Scientist: One glutamate on a target helix meets four antibody side chains at once. It belongs to electron transfer flavoprotein subunit alpha from Pseudomonadota, and the binder is an antibody Fv.

The target sequence is: MSNTQKTILVIAQHNKPEALRMATGLTLLDDEVRVAVLGELGDDQDTLMQMEALEFAEAPVESIAAETDEGMGRLADAIIGADAVYVI

The starting design is: VH: QVQLVQSGAEVKKPGASVKVSCKASGYSLGTSRISWVRQAPGQGIEWMGWIHELLNLENYAQKVQGRVTMTTDRSTSTAYMDLRSLRSDDTAVYYCARSIWEKDDGWYSYGGMDVWGQGTTVTVSS VL: DVVMTQSPLSLPVTLGQPASISCRSSQSLLHSDGSDRLNWFQQRPGQSPRRLIYKASNRDSGVPDRFSGSGSGTDFTLKISRVEAEDVGFYYCMQFLHKQFTFGGGTKVEIK

Predicted complex (target, then binder):
């Protein structure tokens, strides 16, 4: 059985609170979780709760401006570096 | 713009309690942690804990665990720190400070104490 | 608990000369996003602390560019390139990666 840690990328595009909630849940497993946010996060209670949980789990949350060439390149690099990608 | 205004100085006897208030303006209190620190005369800064009332989260420093309760009242935009069983070595200036999540250099994180109150002197003497 | 050690405790500096303050952490402060959860605060005489540098090297709004922060992991430095009279006071580092937040013991900067 492999003990290799995998990298999971959660892309928060359309339903950001749900994307963050999925990412938080995934941090409870052995794999590394990373979050890429396309657009802006709000300050609603669900978002704030997940940000606290992700900070505690030391899961990085990146803001990516996918509408720019530079941002799209960063997003592509994140996708290539992940073993699994979820888009929410 | 964003401002934290604390209650006035207190003089207490050993064994009493003190409740310091910290009124926030210019932002929504429920979106932040409120940290409390203290500074004894001529000494450095000691972290006491933080509370995030909207999320019902709290984190107290072990040195004051069991003697401190931190609360907020969103209707008045006020955070409170209640320190019980006061001792003379609790004599200090008490500060509140907020922390919010913020975006910098492409990352979201909670910052550390970006806005501070003016301080509240608490003197504990017999 | 993470121990934060500042040096020197007292730093007398001639006006216009550089100052350098060290902060050492007993544990790494590096977050998985590549940044360090370490802040620097300035406390002028009779005033509240104010954040100068956040996440090791980022200057806060309104902070003069003579202030800079550097370092990573466990060793951090705050530099003032040319000390001015208004820089007199105490400087504190603080870690906020580990659950029990801790401050360094402080460094007093004074002119002389």
């Amino acid at each position: 059985m492999s003990n290799t840690q995998k990298t999971i990328l959660v892309i928060a595009q359309h339903n950001k609170p749900e994307a963050l909630r999925m990412a938080t849940g995934l941090t409870l497993l052995d794999d590394e979780v990373r979050v890429a946010v396309l657009g802006e996060l709000g300050d609603d209670q669900d978002t704030l709760m997940q940000m606290e949980a992700l900070e505690f789990a030391e899961a990085p949350v990146e803001s990516i401006a996918a509408e720019t060439d530079e941002g799209m390149g960063r997003l592509a690099d994140a996708i290539i570096g992940a073993d699994a990608v979820y888009v929410i | 713009q964003v401002q934290l205004v604390q209650s006035g100085a207190e003089v207490k006897k050993p064994g009493a309690s003190v409740k310091v208030s910290c009124k926030a303006s210019g932002y929504s209190l429920g979106t932040s942690r409120i940290s409390w620190v203290r500074q004894a005369p001529g000494q450095g800064i000691e972290w006491m804990g933080w509370i995030h009332e909207l999320l019902n989260l709290e984190n107290y420093a072990q040195k004051v665990q069991g003697r401190v309760t931190m609360t907020t009242d969103r209707s008045t935009s006020t955070a409170y720190m209640d320190l019980r069983s006061l001792r003379s070595d609790d004599t200090a200036v008490y500060y509140c400070a907020r922390s919010i999540w913020e975006k910098d250099d492409g990352w979201y994180s909670y910052g550390g104490m970006d806005v501070w109150g003016q301080g509240t002197t608490v003197t504990v003497s017999s | 608990d993470v121990v934060m050690t500042q040096s020197p405790l007292s730093l007398p500096v001639t006006l216009g000369q550089p100052a350098s303050i060290s902060c050492r952490s007993s544990q790494s402060l590096l977050h998985s996003d590549g940044s360090d959860r370490l802040n620097w605060f300035q406390q002028r005489p009779g005033q509240s602390p104010r954040r100068l540098i956040y996440k090791a090297s980022n200057r806060d709004s309104g902070v003069p560019d003579r202030f800079s922060g550097s370092g990573s992991g466990t060793d951090f430095t705050l530099k003032i390139s040319r000390v001015e009279a208004e820089d007199v006071g105490f400087y504190y580092c603080m870690q906020f990666l580990h659950k029990q937040f801790t401050f360094g013991g402080g460094t007093k900067v004074e002119i002389k």

How should I read the comparisons?

Colleague: Every structure and binding verdict here comes from computation, with no experimental measurement behind it. Numbering runs sequentially along each chain, not by an antibody scheme. Binder residues carry HC or LC for heavy or light chain, while unprefixed residues, like that glutamate, E52, are the target's. Each mutant is built on and compared with the template, the best design so far.

Scientist: What does HC W107I do in CDR-H3?

Colleague: Predicted affinity falls sharply. The tryptophan lies across P60, V61 and E62, whereas isoleucine reaches only E62. HC L57 also loses E52, and HC Y108 loses V37. The broad indole ring seems to cover this stretch in a way a small branched side chain cannot.

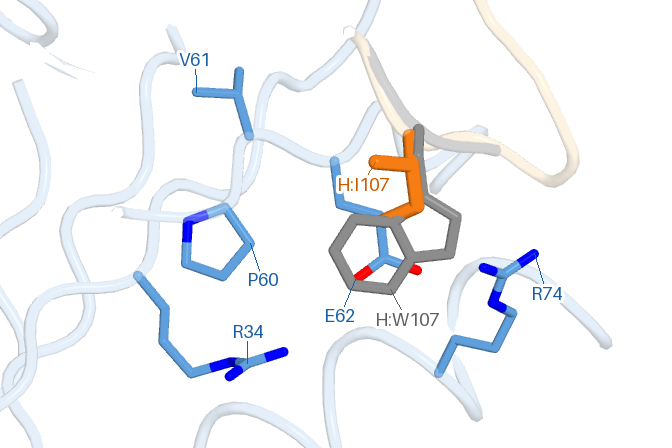
HC W107I near P60, V61 and E62, with the old side chain gray, the new one orange and target residues blue. The close-ups each come from a single predicted structure, whose polar contacts are dashed; the discussion ignores those that don't recur across predictions.

Scientist: And HC W101Q, in the same loop?

Colleague: It ranks about the same, so the template stays. Tryptophan only grazes L48, while glutamine rests against M51. The HC D105 backbone gains a hydrogen bond to R74 and LC H31 meets P60, but HC Y108 loses V37.

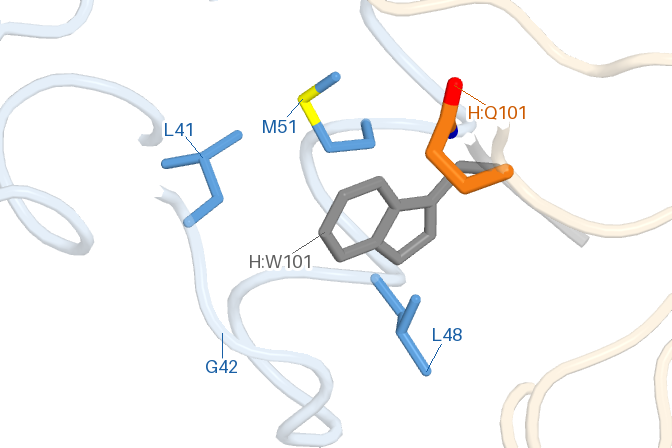
HC W101Q with L41, G42, L48 and M51.

Scientist: How does HC Y108H fare, also in CDR-H3?

Colleague: It ranks far worse. Tyrosine nestles among V37, L41, M51, V61 and S63, and its backbone hydrogen-bonds to that of V61. Histidine holds no steady contact, and the antibody shifts on the target. A smaller, more polar ring probably suits this largely hydrophobic patch poorly.

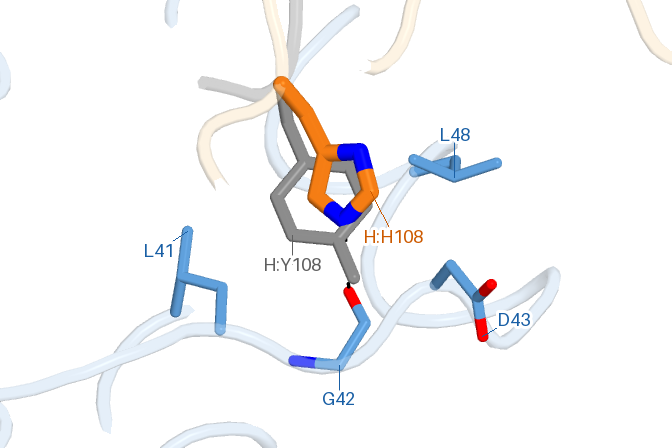
HC Y108H with L41, G42, D43 and L48, the old binder overlaid on the new pose.

Scientist: What about HC L55I in CDR-H2?

Colleague: Predicted affinity rises, and this becomes the template. Isoleucine keeps leucine's contacts with L48, M49 and E52 and adds Q45. The neighbouring HC L54 gains a backbone hydrogen bond to Q45, and LC K99 meets F56. Branching closer to the backbone may seat the loop better along the helix.

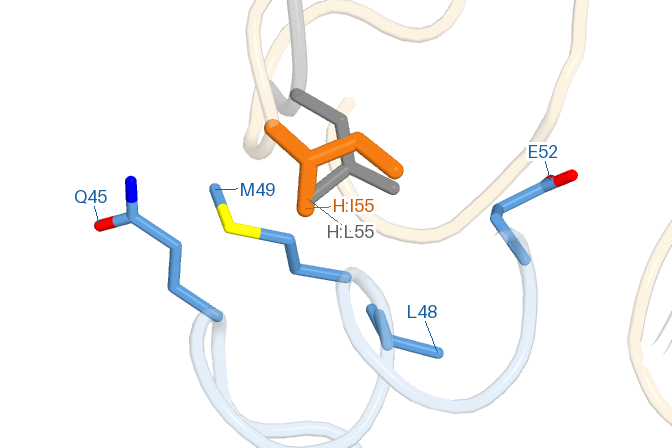
HC L55I with Q45, L48, M49 and E52.

Scientist: Back in CDR-H3, what comes of HC Y110D?

Colleague: It is predicted to impair binding. Tyrosine both leans on E52 and hydrogen-bonds to it, while aspartate makes no lasting contact. It is probably too short, and its charge is unlikely to suit an acidic helix.

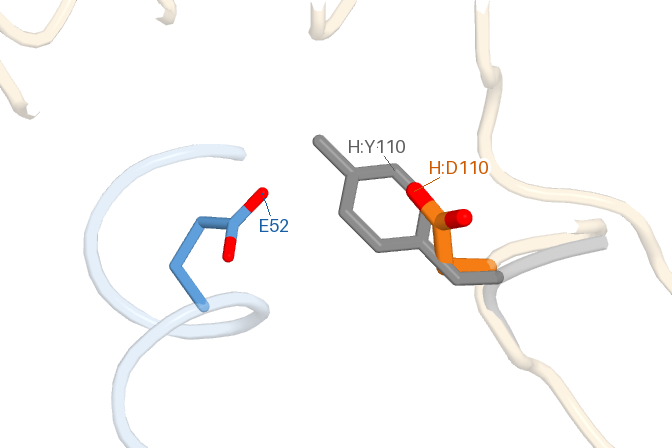
HC Y110D with E52.

Scientist: And HC Y108K?

Colleague: Predicted affinity falls steeply. In this template the tyrosine fills its hydrophobic patch and also hydrogen-bonds to the L41 backbone. The lysine mutant cannot be placed reliably, so its contacts are unknown, but a flexible, charged chain is plausibly a poor substitute for the ring.

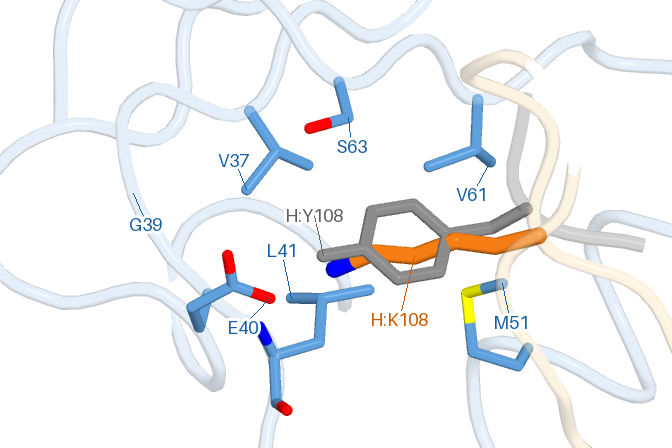
HC Y108K overlaid on the earlier pose, with V37, L41, M51, V61 and S63.

Scientist: What does LC L30F do in CDR-L1?

Colleague: Predicted affinity is essentially unchanged, and leucine stays. Either side chain merely brushes E58, so the larger ring apparently has little to engage. The hydrogen bond from HC Y110 to E52 disappears at no evident cost.

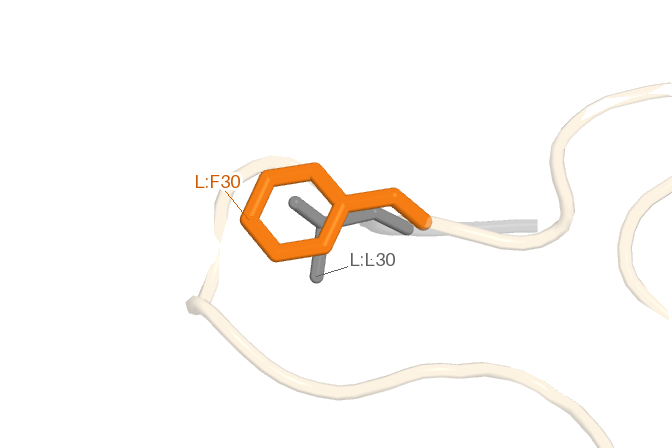
LC L30F, with no target residue near enough to draw.

Scientist: How does HC W107I fare with HC L55I in place?

Colleague: It again ranks far worse. Tryptophan's contacts with P60, V61 and E62 dwindle to a glancing touch on V61, which supports the idea that ring area matters here.

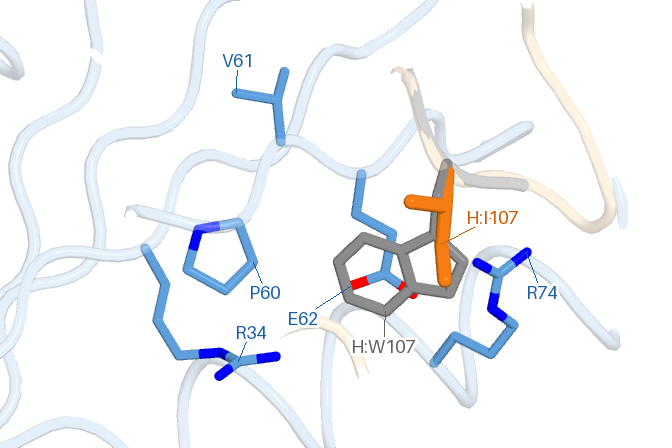
HC W107I with R34, P60, V61, E62 and R74.

Scientist: What about HC W101R?

Colleague: It is predicted to improve binding and joins the template. The tryptophan, in this background, lies against M51, E52 and E55. Arginine instead runs along L41 and M51, hydrogen-bonds to the G42 backbone and forms a salt bridge with D43. Nearby, HC K103 trades its E40 salt bridge for a hydrogen bond to S63, and HC Y108 and HC Y110 lose their hydrogen bonds to L41 and E52. Glutamine also reaches M51, without benefit on the earlier template, so arginine's length and charge are the likely advantage.

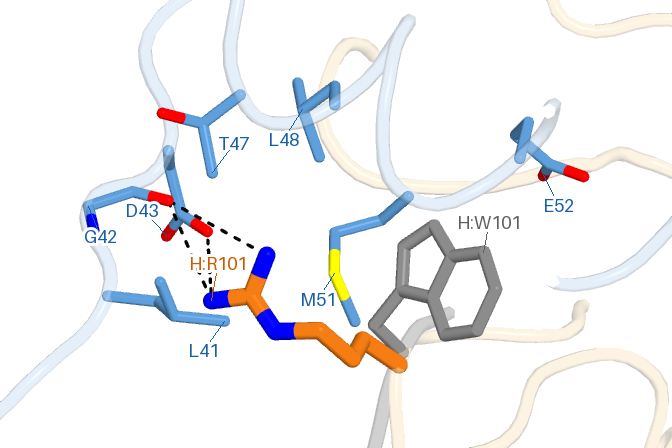
HC W101R with L41, G42, D43, M51 and E52.

Scientist: And HC Y108Q?

Colleague: It is predicted to impair binding severely. Tyrosine here touches V37, L41, M51 and the strand from V61 to S63, whereas the glutamine mutant has no dependable placement. Losing the ring's nonpolar surface is a likely cause.

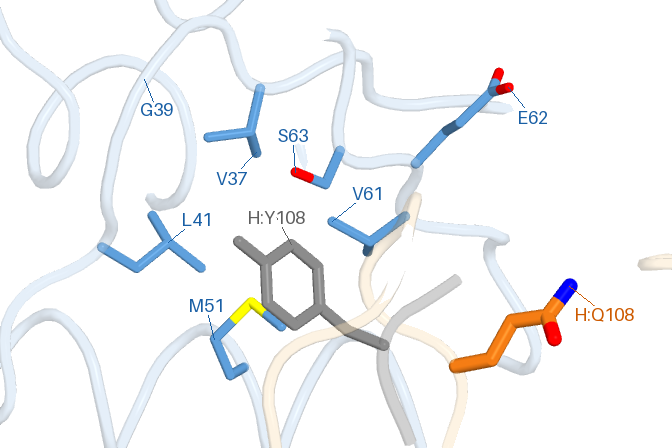
HC Y108Q overlaid on the earlier pose, with V37, L41, M51, V61 and S63.

Scientist: What happens with HC R33N in CDR-H1?

Colleague: It ranks worse. The salt bridge to E52 becomes a hydrogen bond, and HC H52 loses contact with that glutamate. New contacts elsewhere with E55 and F56 do not compensate, suggesting that E52 prefers a positive partner here.

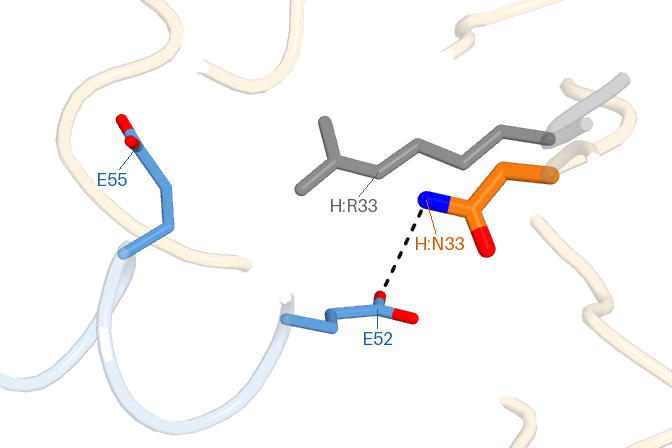
HC R33N with E52 and E55.

Scientist: And HC Y110R?

Colleague: Predicted affinity falls a long way. Tyrosine sits against M51 and E52, but arginine finds no stable partner despite the nearby acids. With aspartate also losing contact, this position seems to call for packing rather than either charge.

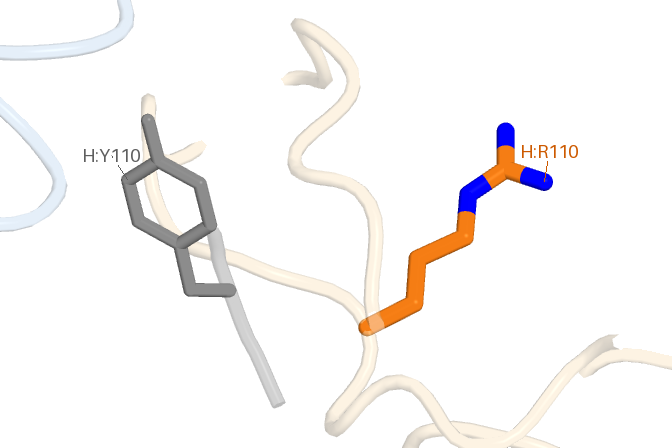
HC Y110R, the old binder overlaid on the new pose, with no target residue near enough to draw.

Scientist: How about HC Y108E?

Colleague: It ranks worse, though the drop is less severe than with the other replacements here. Glutamate keeps the backbone bond to V61, still touches L41, M51, V61 and S63, and adds a hydrogen bond to S63. However, it loses V37 and E62, HC K103 leaves S63 for E40, and HC D105 ends up near the like-charged E70. Putting a carboxylate among nonpolar residues probably carries a cost too.

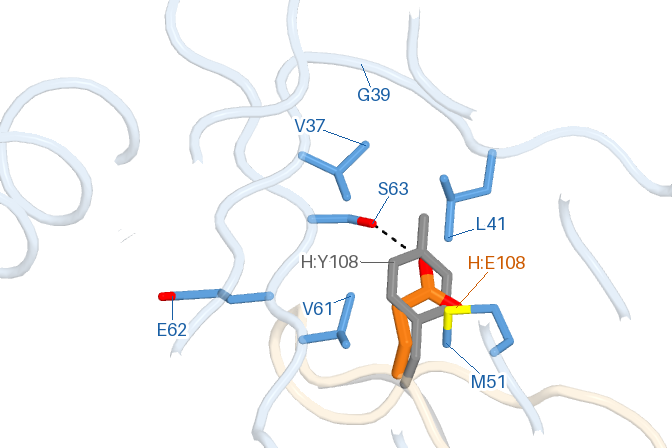
HC Y108E with V37, L41, M51, V61, E62 and S63.

Scientist: What does HC G106I do in CDR-H3?

Colleague: It is predicted to impair binding greatly. The backbone hydrogen bond to S63 survives, but HC R101 loses its hold on L41, G42 and M51. Glycine permits backbone shapes that isoleucine resists, so the mutation may distort the loop several residues away.

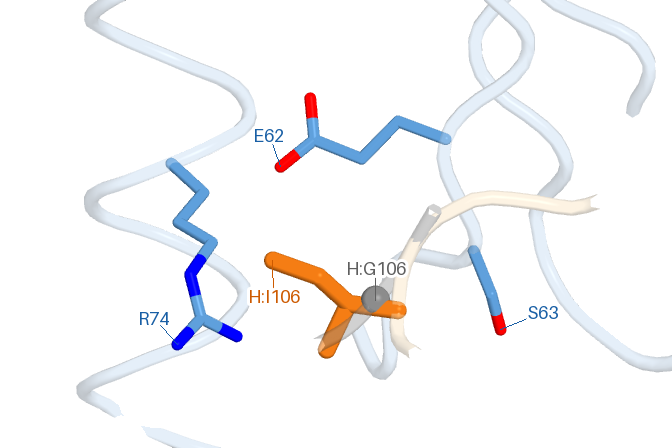
HC G106I with E62, S63 and R74.

Scientist: And HC Y110I?

Colleague: Predicted affinity rises, so the template takes this mutation. Isoleucine retains tyrosine's contacts with M51 and E52 and adds E55. The tyrosine no longer hydrogen-bonds to E52 in this background, so its hydroxyl may be expendable, and a compact hydrophobic group seems to fit the helix better.

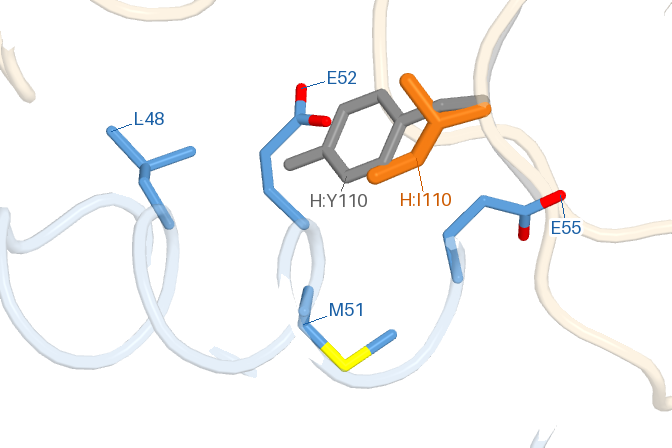
HC Y110I with L48, M51, E52 and E55.

Scientist: What about LC L97Y in CDR-L3?

Colleague: It ranks level with the template and is not kept. Both side chains rest on E58, and tyrosine adds a hydrogen bond to it, while HC W50 and LC K99 pick up F56. The contacts do not explain why these additions bring no gain.

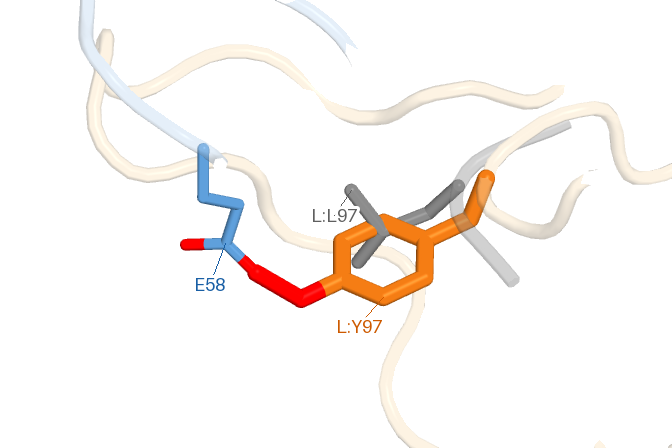
LC L97Y with E58.

Scientist: How does HC W107I fare on the present template?

Colleague: Once more, predicted affinity falls sharply. The antibody moves, and isoleucine lands on V37, L41 and S63 instead of tryptophan's P60, V61 and E62. Contacts form with F56 and M49, but HC T31 loses D43, HC L54 its hydrogen bond to Q45, and HC I55 its contact with L48. The indole may help keep the whole interface aligned.

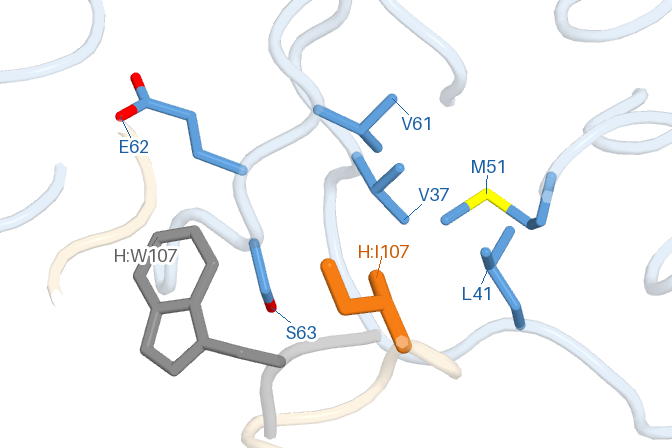
HC W107I with V37, L41, V61, E62 and S63, the old binder overlaid on the new pose.

Scientist: And LC K99R in CDR-L3?

Colleague: Predicted binding holds steady, and lysine stays. Arginine settles against F56, which lysine only skims, but the charge is the same and the closer contact apparently adds little.

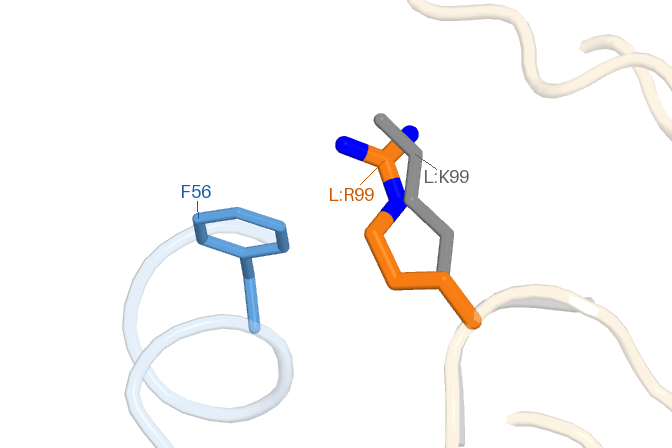
LC K99R with F56.

Scientist: Which design comes out best overall?

Colleague: The one carrying HC L55I, HC W101R and HC Y110I. It ranks far better than the start, and its interface is predicted with confidence.

Its sequence is: VH: QVQLVQSGAEVKKPGASVKVSCKASGYSLGTSRISWVRQAPGQGIEWMGWIHELINLENYAQKVQGRVTMTTDRSTSTAYMDLRSLRSDDTAVYYCARSIREKDDGWYSIGGMDVWGQGTTVTVSS VL: DVVMTQSPLSLPVTLGQPASISCRSSQSLLHSDGSDRLNWFQQRPGQSPRRLIYKASNRDSGVPDRFSGSGSGTDFTLKISRVEAEDVGFYYCMQFLHKQFTFGGGTKVEIK

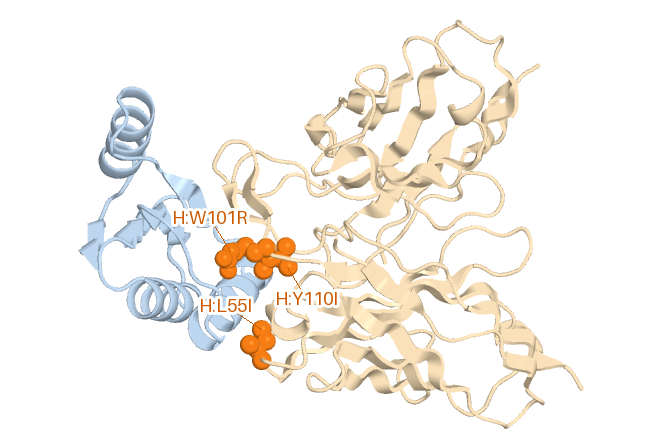
The final complex, with the target pale blue, the binder pale orange and the side chains changed by HC L55I, HC W101R and HC Y110I as orange spheres.

Scientist: So what does this target want from a binder?

Colleague: The predictions favor a CDR-H3 that pairs its backbone with the target strand at V61 and S63. That means glycine at HC 106, a broad tryptophan at HC 107 over P60 to E62, and tyrosine at HC 108 in the patch around V37, L41 and M51. Along the helix they favor compact, branched hydrophobic side chains, with isoleucine at HC 55 and HC 110. Positive charge is favored where it can reach a particular acid, as HC R33 does with E52 and HC R101 with D43.

They argue against shrinking HC W107, replacing HC Y108 with a polar or charged residue, adding bulk at HC 106, removing the charge at HC 33, or putting either charge at HC 110. The light chain contacts E55, E58 and P60, but larger side chains at LC 30, LC 97 and LC 99 bring no predicted gain.